How does a nanobody grip a surface that mixes acidic side chains with oily patches and exposed backbone? That is the problem posed by this site on an ASCH domain-containing protein from Pseudomonadota. Every structure and binding outcome here comes from prediction, and none has been measured.

The target sequence is: MKRINAILGSGAESNPEMGPIDDYWDQVIESYPELAVDHQMRSIGIDEETTGLIIDFIKEGEKVGTFSLPWLMESENIPNSHTGQPIILLSYDGKPEIVVQITEIEETTFGEIDYEVTKIDGPPVRDPDVWIPLHRDYWNNILKPYGRACTDDMPVIVEHFKMVYSE

The starting nanobody is: QVQLQESGGGLVQAGGSLRLSCAASGSIFSIYRTGWYRQAPGKEREFVAGIAPGDYTRYADSVKGRFTISRDNDTVYLQMNSLKPEDTAVYYCAALPLSVWGRSSDLAYWGQGTQVTVSS

Predicted structure:
Amino acid sequence: MKRINAILGSGAESNPEMGPIDDYWDQVIESYPELAVDHQMRSIGIDEETTGLIIDFIKEGEKVGTFSLPWLMESENIPNSHTGQPIILLSYDGKPEIVVQITEIEETTFGEIDYEVTKIDGPPVRDPDVWIPLHRDYWNNILKPYGRACTDDMPVIVEHFKMVYSE
Amino acid sequence: QVQLQESGGGLVQAGGSLRLSCAASGSIFSIYRTGWYRQAPGKEREFVAGIAPGDYTRYADSVKGRFTISRDNDTVYLQMNSLKPEDTAVYYCAALPLSVWGRSSDLAYWGQGTQVTVSS
């Protein structure tokens, strides 16, 4: 089974220690053999505090999905995710924290996103009047090195998930 | 585009209080998680307190019970009570995106800082 490094960075490299992640995954599949499939690892948030808050929302069942950009995945040579795929979410210091499993993939564009999509996100950002300008600014910044912008026709993959393991 | 301006720093005796303000252009505080960070001479910048849309708050352990973060539409406040000499630092306001995939320190907006000095 293959682990895909889907950690994103714009000119900075994030290289977590793989030994602890290997050990964590061995524990996960010992407890839940059905998860012994190809999976990803990702970081989330931009600092220790935002990472912790986002992971807490996932643990509480308040955040039940995330978003990926085909334009960014292509530029980073990261394969698209798929239904049933487990994802190891890392703490800010690169340690494994939780596993989520994708339950549904929905394809849309940035300009079509409304509350029916944004409601899967954590409570502080669910309101589309918060979500949309926040992600426009963020996605414009991360796409700029690749000569792209967060336009209304930009493809967005909505990745619905549930938490399936927490230490 | 996004401009943050701190105010309210100064000199205060130990045990005293100060209230810092962070004013922003536009609707920043309704969209971003806003935080206070501090940096003492010779030390790394550290998180102090943060407030997200919907008034979700978090505090560093070193300031819990003494500091309170709050906001209105255009301003985020840090009420600092029971100040100690160890609280002496330059305090920075920052606006950070929440709910993003990946890491990048370049995505935060920072103010210029305001000096807080706590004398014994």

Numbering runs sequentially along each chain, without antibody conventions. Target residues are labelled as such; all others are the binder's. Each round alters the working design, the best so far.

Problem: Is P53S in CDR2, with L96F in CDR3, predicted to outperform the starting design?

Solution: No, it underperforms. Serine keeps proline's contact with target P124 but loses target V130, while phenylalanine meets target I46 and D47 just as leucine does. Thinner nonpolar packing may explain the drop.

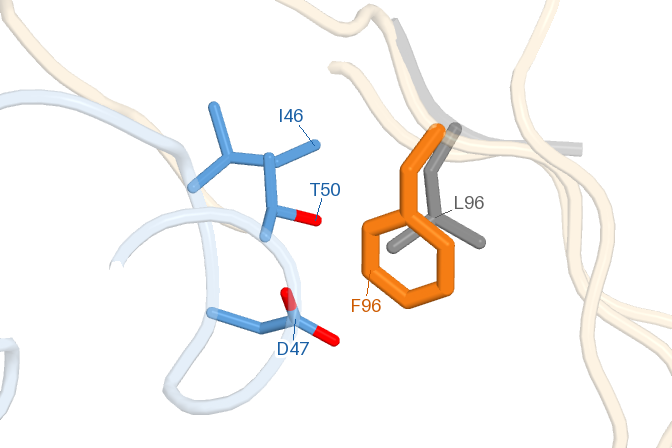
L96F beside target I46, D47 and T50, with the old side chain gray, the new one orange and target residues blue. Only one of the repeated predictions is pictured each time, with dashes for its possible hydrogen bonds; the text follows the consensus of the predictions, so the two can differ.

Problem: Suppose we can afford only predicted improvements. Does S30R in CDR1, with G102H in CDR3, qualify?

Solution: It qualifies and becomes the working design. Position 30 only grazes target V130 either way. Histidine trades glycine's backbone hydrogen bond with target S43 for one to target Y138, and packs against target L8, G9 and I142. That packing may help, though neither substitution is tested alone.

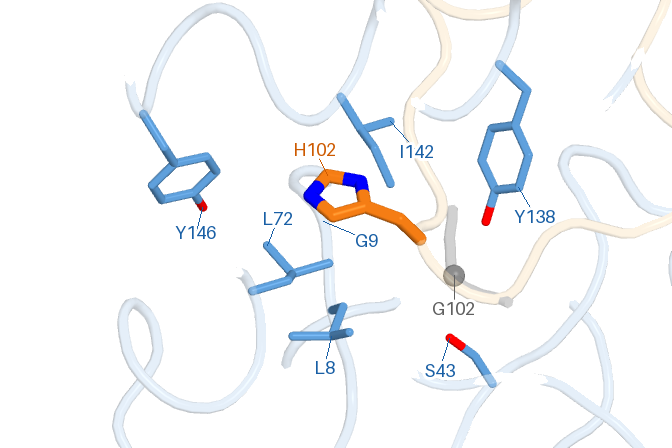
G102H amid target L8, G9, S43, Y138 and I142.

Problem: Are R30N and, in CDR3, V100I expected to increase affinity?

Solution: No, little change is expected, and the working design stays. Asparagine is as peripheral as arginine. Isoleucine still lies against target Y138 but loses the backbone bond with target G45, perhaps offset by a new hydrogen bond from R103 to target S43.

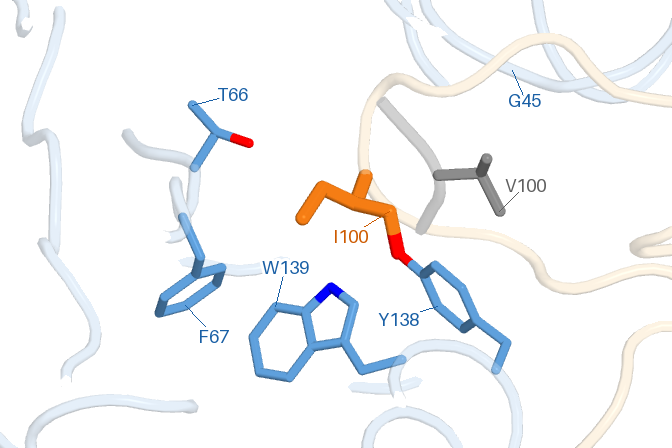
V100I near target G45, F67 and Y138.

Problem: Is the CDR3 variant L96V with P97T predicted to bind more strongly?

Solution: No, it appears much weaker. The shorter valine keeps target I46 but no longer reaches target D47 or T50. Threonine adds target L134 to its contact with target I46, yet removing proline's ring may loosen the loop.

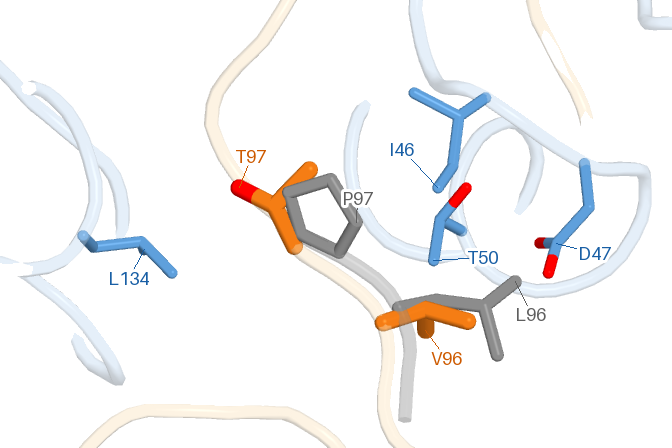
L96V and P97T with target I46, D47, T50 and L134.

Problem: Does combining R33Y in CDR1 with V100P and H102G outperform the working design in prediction?

Solution: Yes, and all three carry forward. Tyrosine replaces arginine's salt bridge to target E49 with a hydrogen bond and also covers target T50 and L53, plausibly suiting a spot both polar and oily. Proline, which has no backbone NH, gives up target G45 and Y138 for target H135. Glycine sheds histidine's packing, and R103 gains a salt bridge with target E76. The credit cannot be divided.

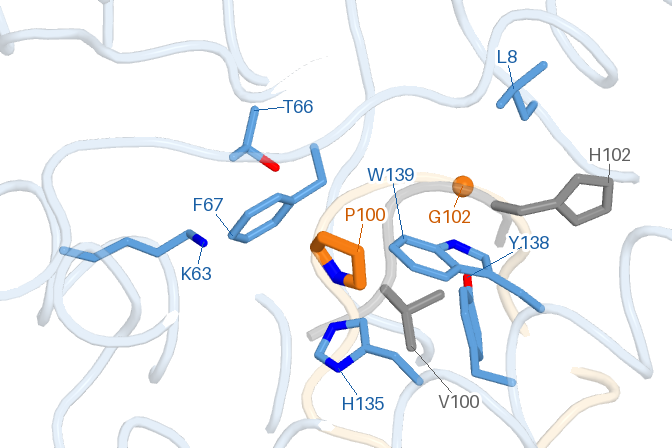
V100P and H102G near target L8, H135 and Y138.

Problem: If only a predicted gain earns a place, does I31Y in CDR1, with Y109I in CDR3, earn one?

Solution: It does not; predicted binding falls. Y31 keeps the packing on target V130, P133 and L134 and hydrogen-bonds to target D137. However, I109 cannot bond to that aspartate, Y32 lets go of it, and Y33 loses its bond to target E49. These losses probably outweigh the gain.

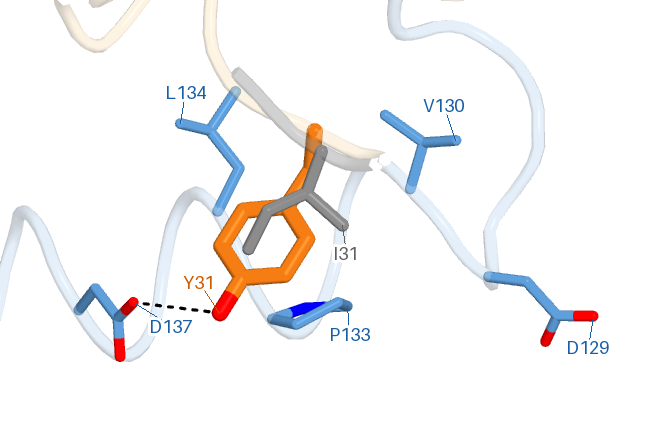
I31Y beside target V130, P133, L134 and D137.

Problem: Should we expect higher affinity from I31L with Y33Q?

Solution: No, a decrease is expected. Leucine misses target L134. Glutamine merely brushes target T50, giving up tyrosine's hold on target E49 and L53, which suggests that a polar tip cannot stand in for the ring.

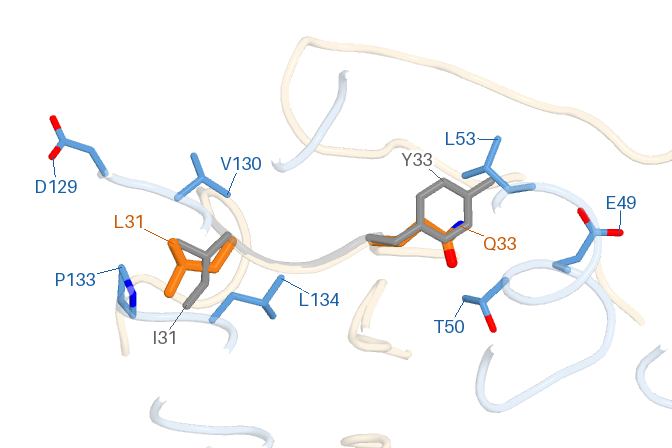
I31L and Y33Q facing target E49, T50, L53, V130, P133 and L134.

Problem: Is W101H in CDR3, with Y109E, predicted to bind more tightly?

Solution: No, it appears far weaker. The smaller histidine leaves tryptophan's partner, target R42, for target L8 and Y138. Glutamate loses tyrosine's hydrogen bond to target D137 and may be repelled by its like charge.

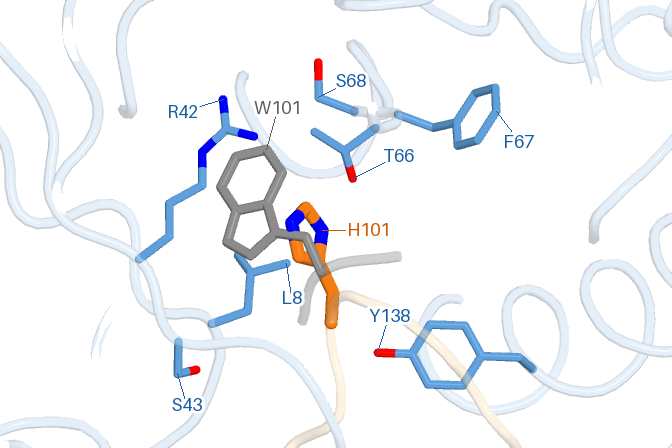
W101H among target L8, R42, S68 and Y138.

Problem: Is R58Y in CDR2, with S104D in CDR3, predicted to beat the working design?

Solution: No, they perform alike, so neither substitution is kept. Tyrosine retains target L53 but forfeits salt bridges with target E49 and D56, while aspartate drops serine's hydrogen bond to target E13. The contacts do not explain why this costs so little.

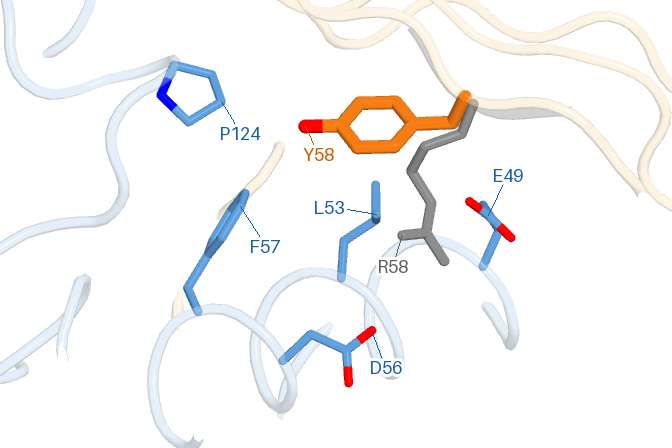
R58Y near target E49, L53 and D56.

Problem: On a budget reserved for predicted gains, do R30M, P97I and R103H together qualify?

Solution: They do not; predicted binding drops sharply, and the complex is too uncertain for new contacts to be read. In the working design, R30 bonds to the backbone of target D129, P97 rests on target I46 and Y138, and R103 pairs with target E76. Disturbing any of these could be responsible.

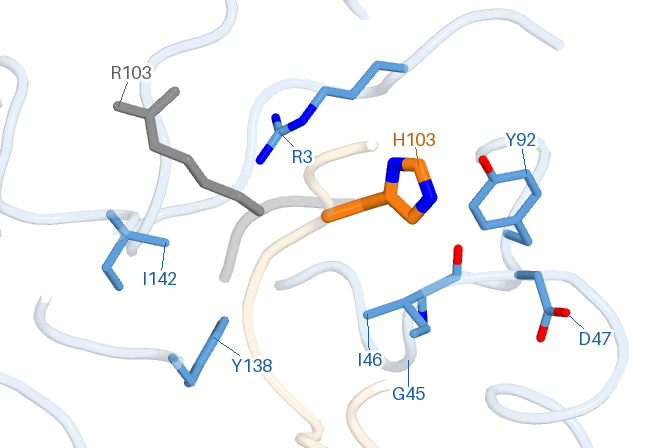
R103H with target D47, Y92, Y138 and I142.

Problem: Are I31V, Y32F and Y33I, all in CDR1, expected to raise affinity?

Solution: No, a large decrease is expected, with no reliable placement of the binder. The substitutions shorten position 31 and remove the hydroxyls that engage target D137 and E49. A purely oily stretch probably suits these acids poorly.

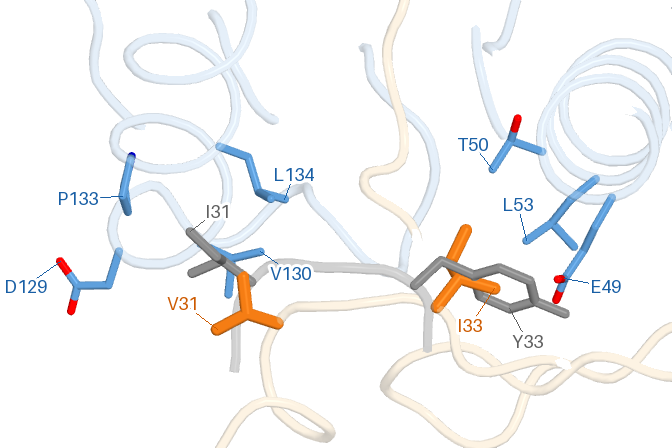
Y33I and I31V near target E49, L53, V130 and L134.

Problem: Is P53I, with L107M in CDR3, predicted to strengthen binding?

Solution: No, it appears much weaker. Isoleucine still touches target P124 and V130, and methionine still touches target Y138 and N141, so their own contacts do not explain it. R30 loses target D129 and I31 loses target V130, hinting at a shifted CDR1.

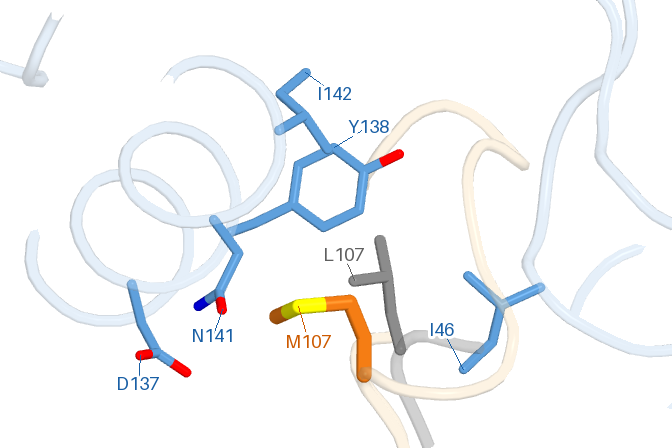
L107M beside target Y138, N141 and I142.

Problem: Is L96K with P100V predicted to outperform the working design?

Solution: Yes, and it becomes the new working design. Lysine's hydrocarbon stem preserves leucine's packing on target I46, D47 and T50, while its charged tip forms salt bridges with target D47 and E49. Valine leaves target H135, returns to target Y138 and restores the backbone bond with target G45. Both changes plausibly contribute.

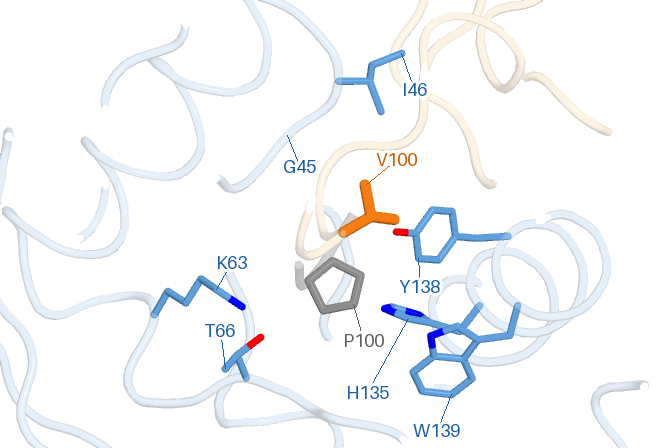
P100V near target G45, H135 and Y138.

Problem: If we keep only predicted improvements, does the CDR3 combination G102L, R103Y and A108Q stay?

Solution: No, predicted binding goes down. Leucine touches target I7 but loses glycine's backbone bonds with target S43 and G45. Tyrosine swaps arginine's contacts with target L8, S43 and Y92 for a backbone bond to target Y138. Position 108 remains marginal. W101 also loses target A6 and L8, suggesting a displaced loop tip.

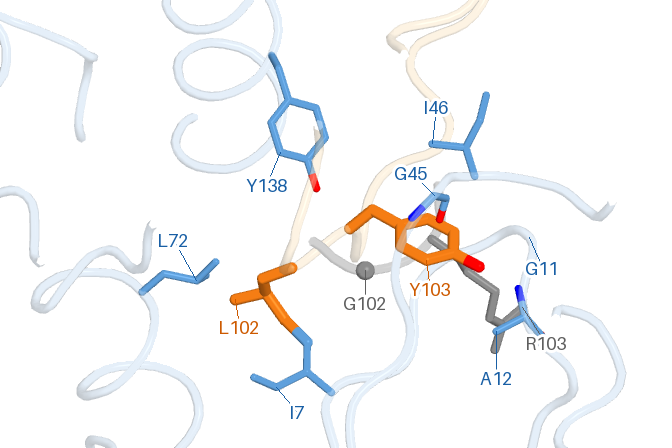
R103Y and G102L among target I7, G45 and Y138.

Problem: Are S99K and S105G, both in CDR3, expected to increase affinity?

Solution: No, a steep decrease is expected. S99 hydrogen-bonds to target D121 and H135; lysine instead reaches the backbone of target F67 and packs against target H135, Y138 and W139. Position 105 loses only a faint touch on target I46. Lysine may be too long for serine's niche.

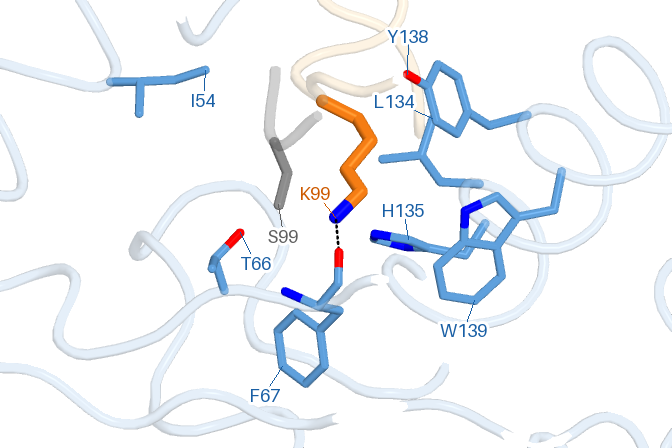
S99K amid target F67, H135, Y138 and W139.

Problem: Is P53G with V100P predicted to bind more strongly?

Solution: No, it appears far weaker. Glycine loses target V130 and scarcely reaches target P124. Proline gains target T66, F67, H135 and W139 but abandons target G45, and neighbouring S99 loses its bond to target D121. Since V100P also appears in an earlier improvement, the cause may be P53G or the changed surroundings.

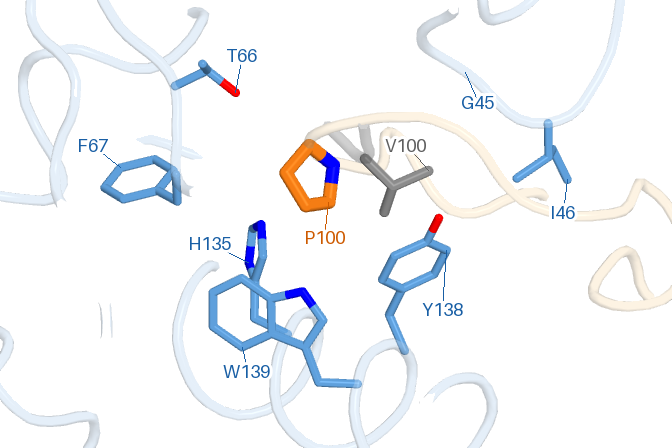
V100P near target G45, T66, F67, H135, Y138 and W139.

The best design overall comes from the L96K and P100V round. It differs from the start by S30R, R33Y and L96K, and is predicted to bind far better, with a confidently modelled interface.

Its sequence is: QVQLQESGGGLVQAGGSLRLSCAASGSIFRIYYTGWYRQAPGKEREFVAGIAPGDYTRYADSVKGRFTISRDNDTVYLQMNSLKPEDTAVYYCAAKPLSVWGRSSDLAYWGQGTQVTVSS

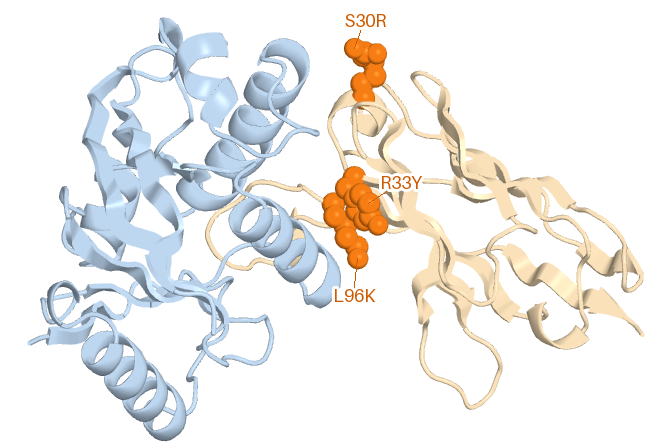
The final complex, with the target pale blue, the binder pale orange and side chains that differ from the start as orange spheres.

What does this target want? The predictions favor side chains that both pack and bond near its acids: lysine at 96 for target D47 and E49, tyrosine at 33 for target E49 and L53, and tyrosines at 32 and 109 for target D137. Its nonpolar patches are served by I31, P53, L98 and L107.

In CDR3, they favor a small hydrogen-bonding serine at 99, a large aromatic tryptophan at 101 and arginine at 103, with V100 and G102 pairing with the target's backbone. Positions 100 and 102 appear to depend on context, while 30 and 58 tolerate some change.

The predictions argue against replacing the prolines at 53 and 97, shortening 96 or 101, lengthening 99, or removing the tyrosine hydroxyls. Because substitutions always arrive in groups, each of these preferences remains an inference.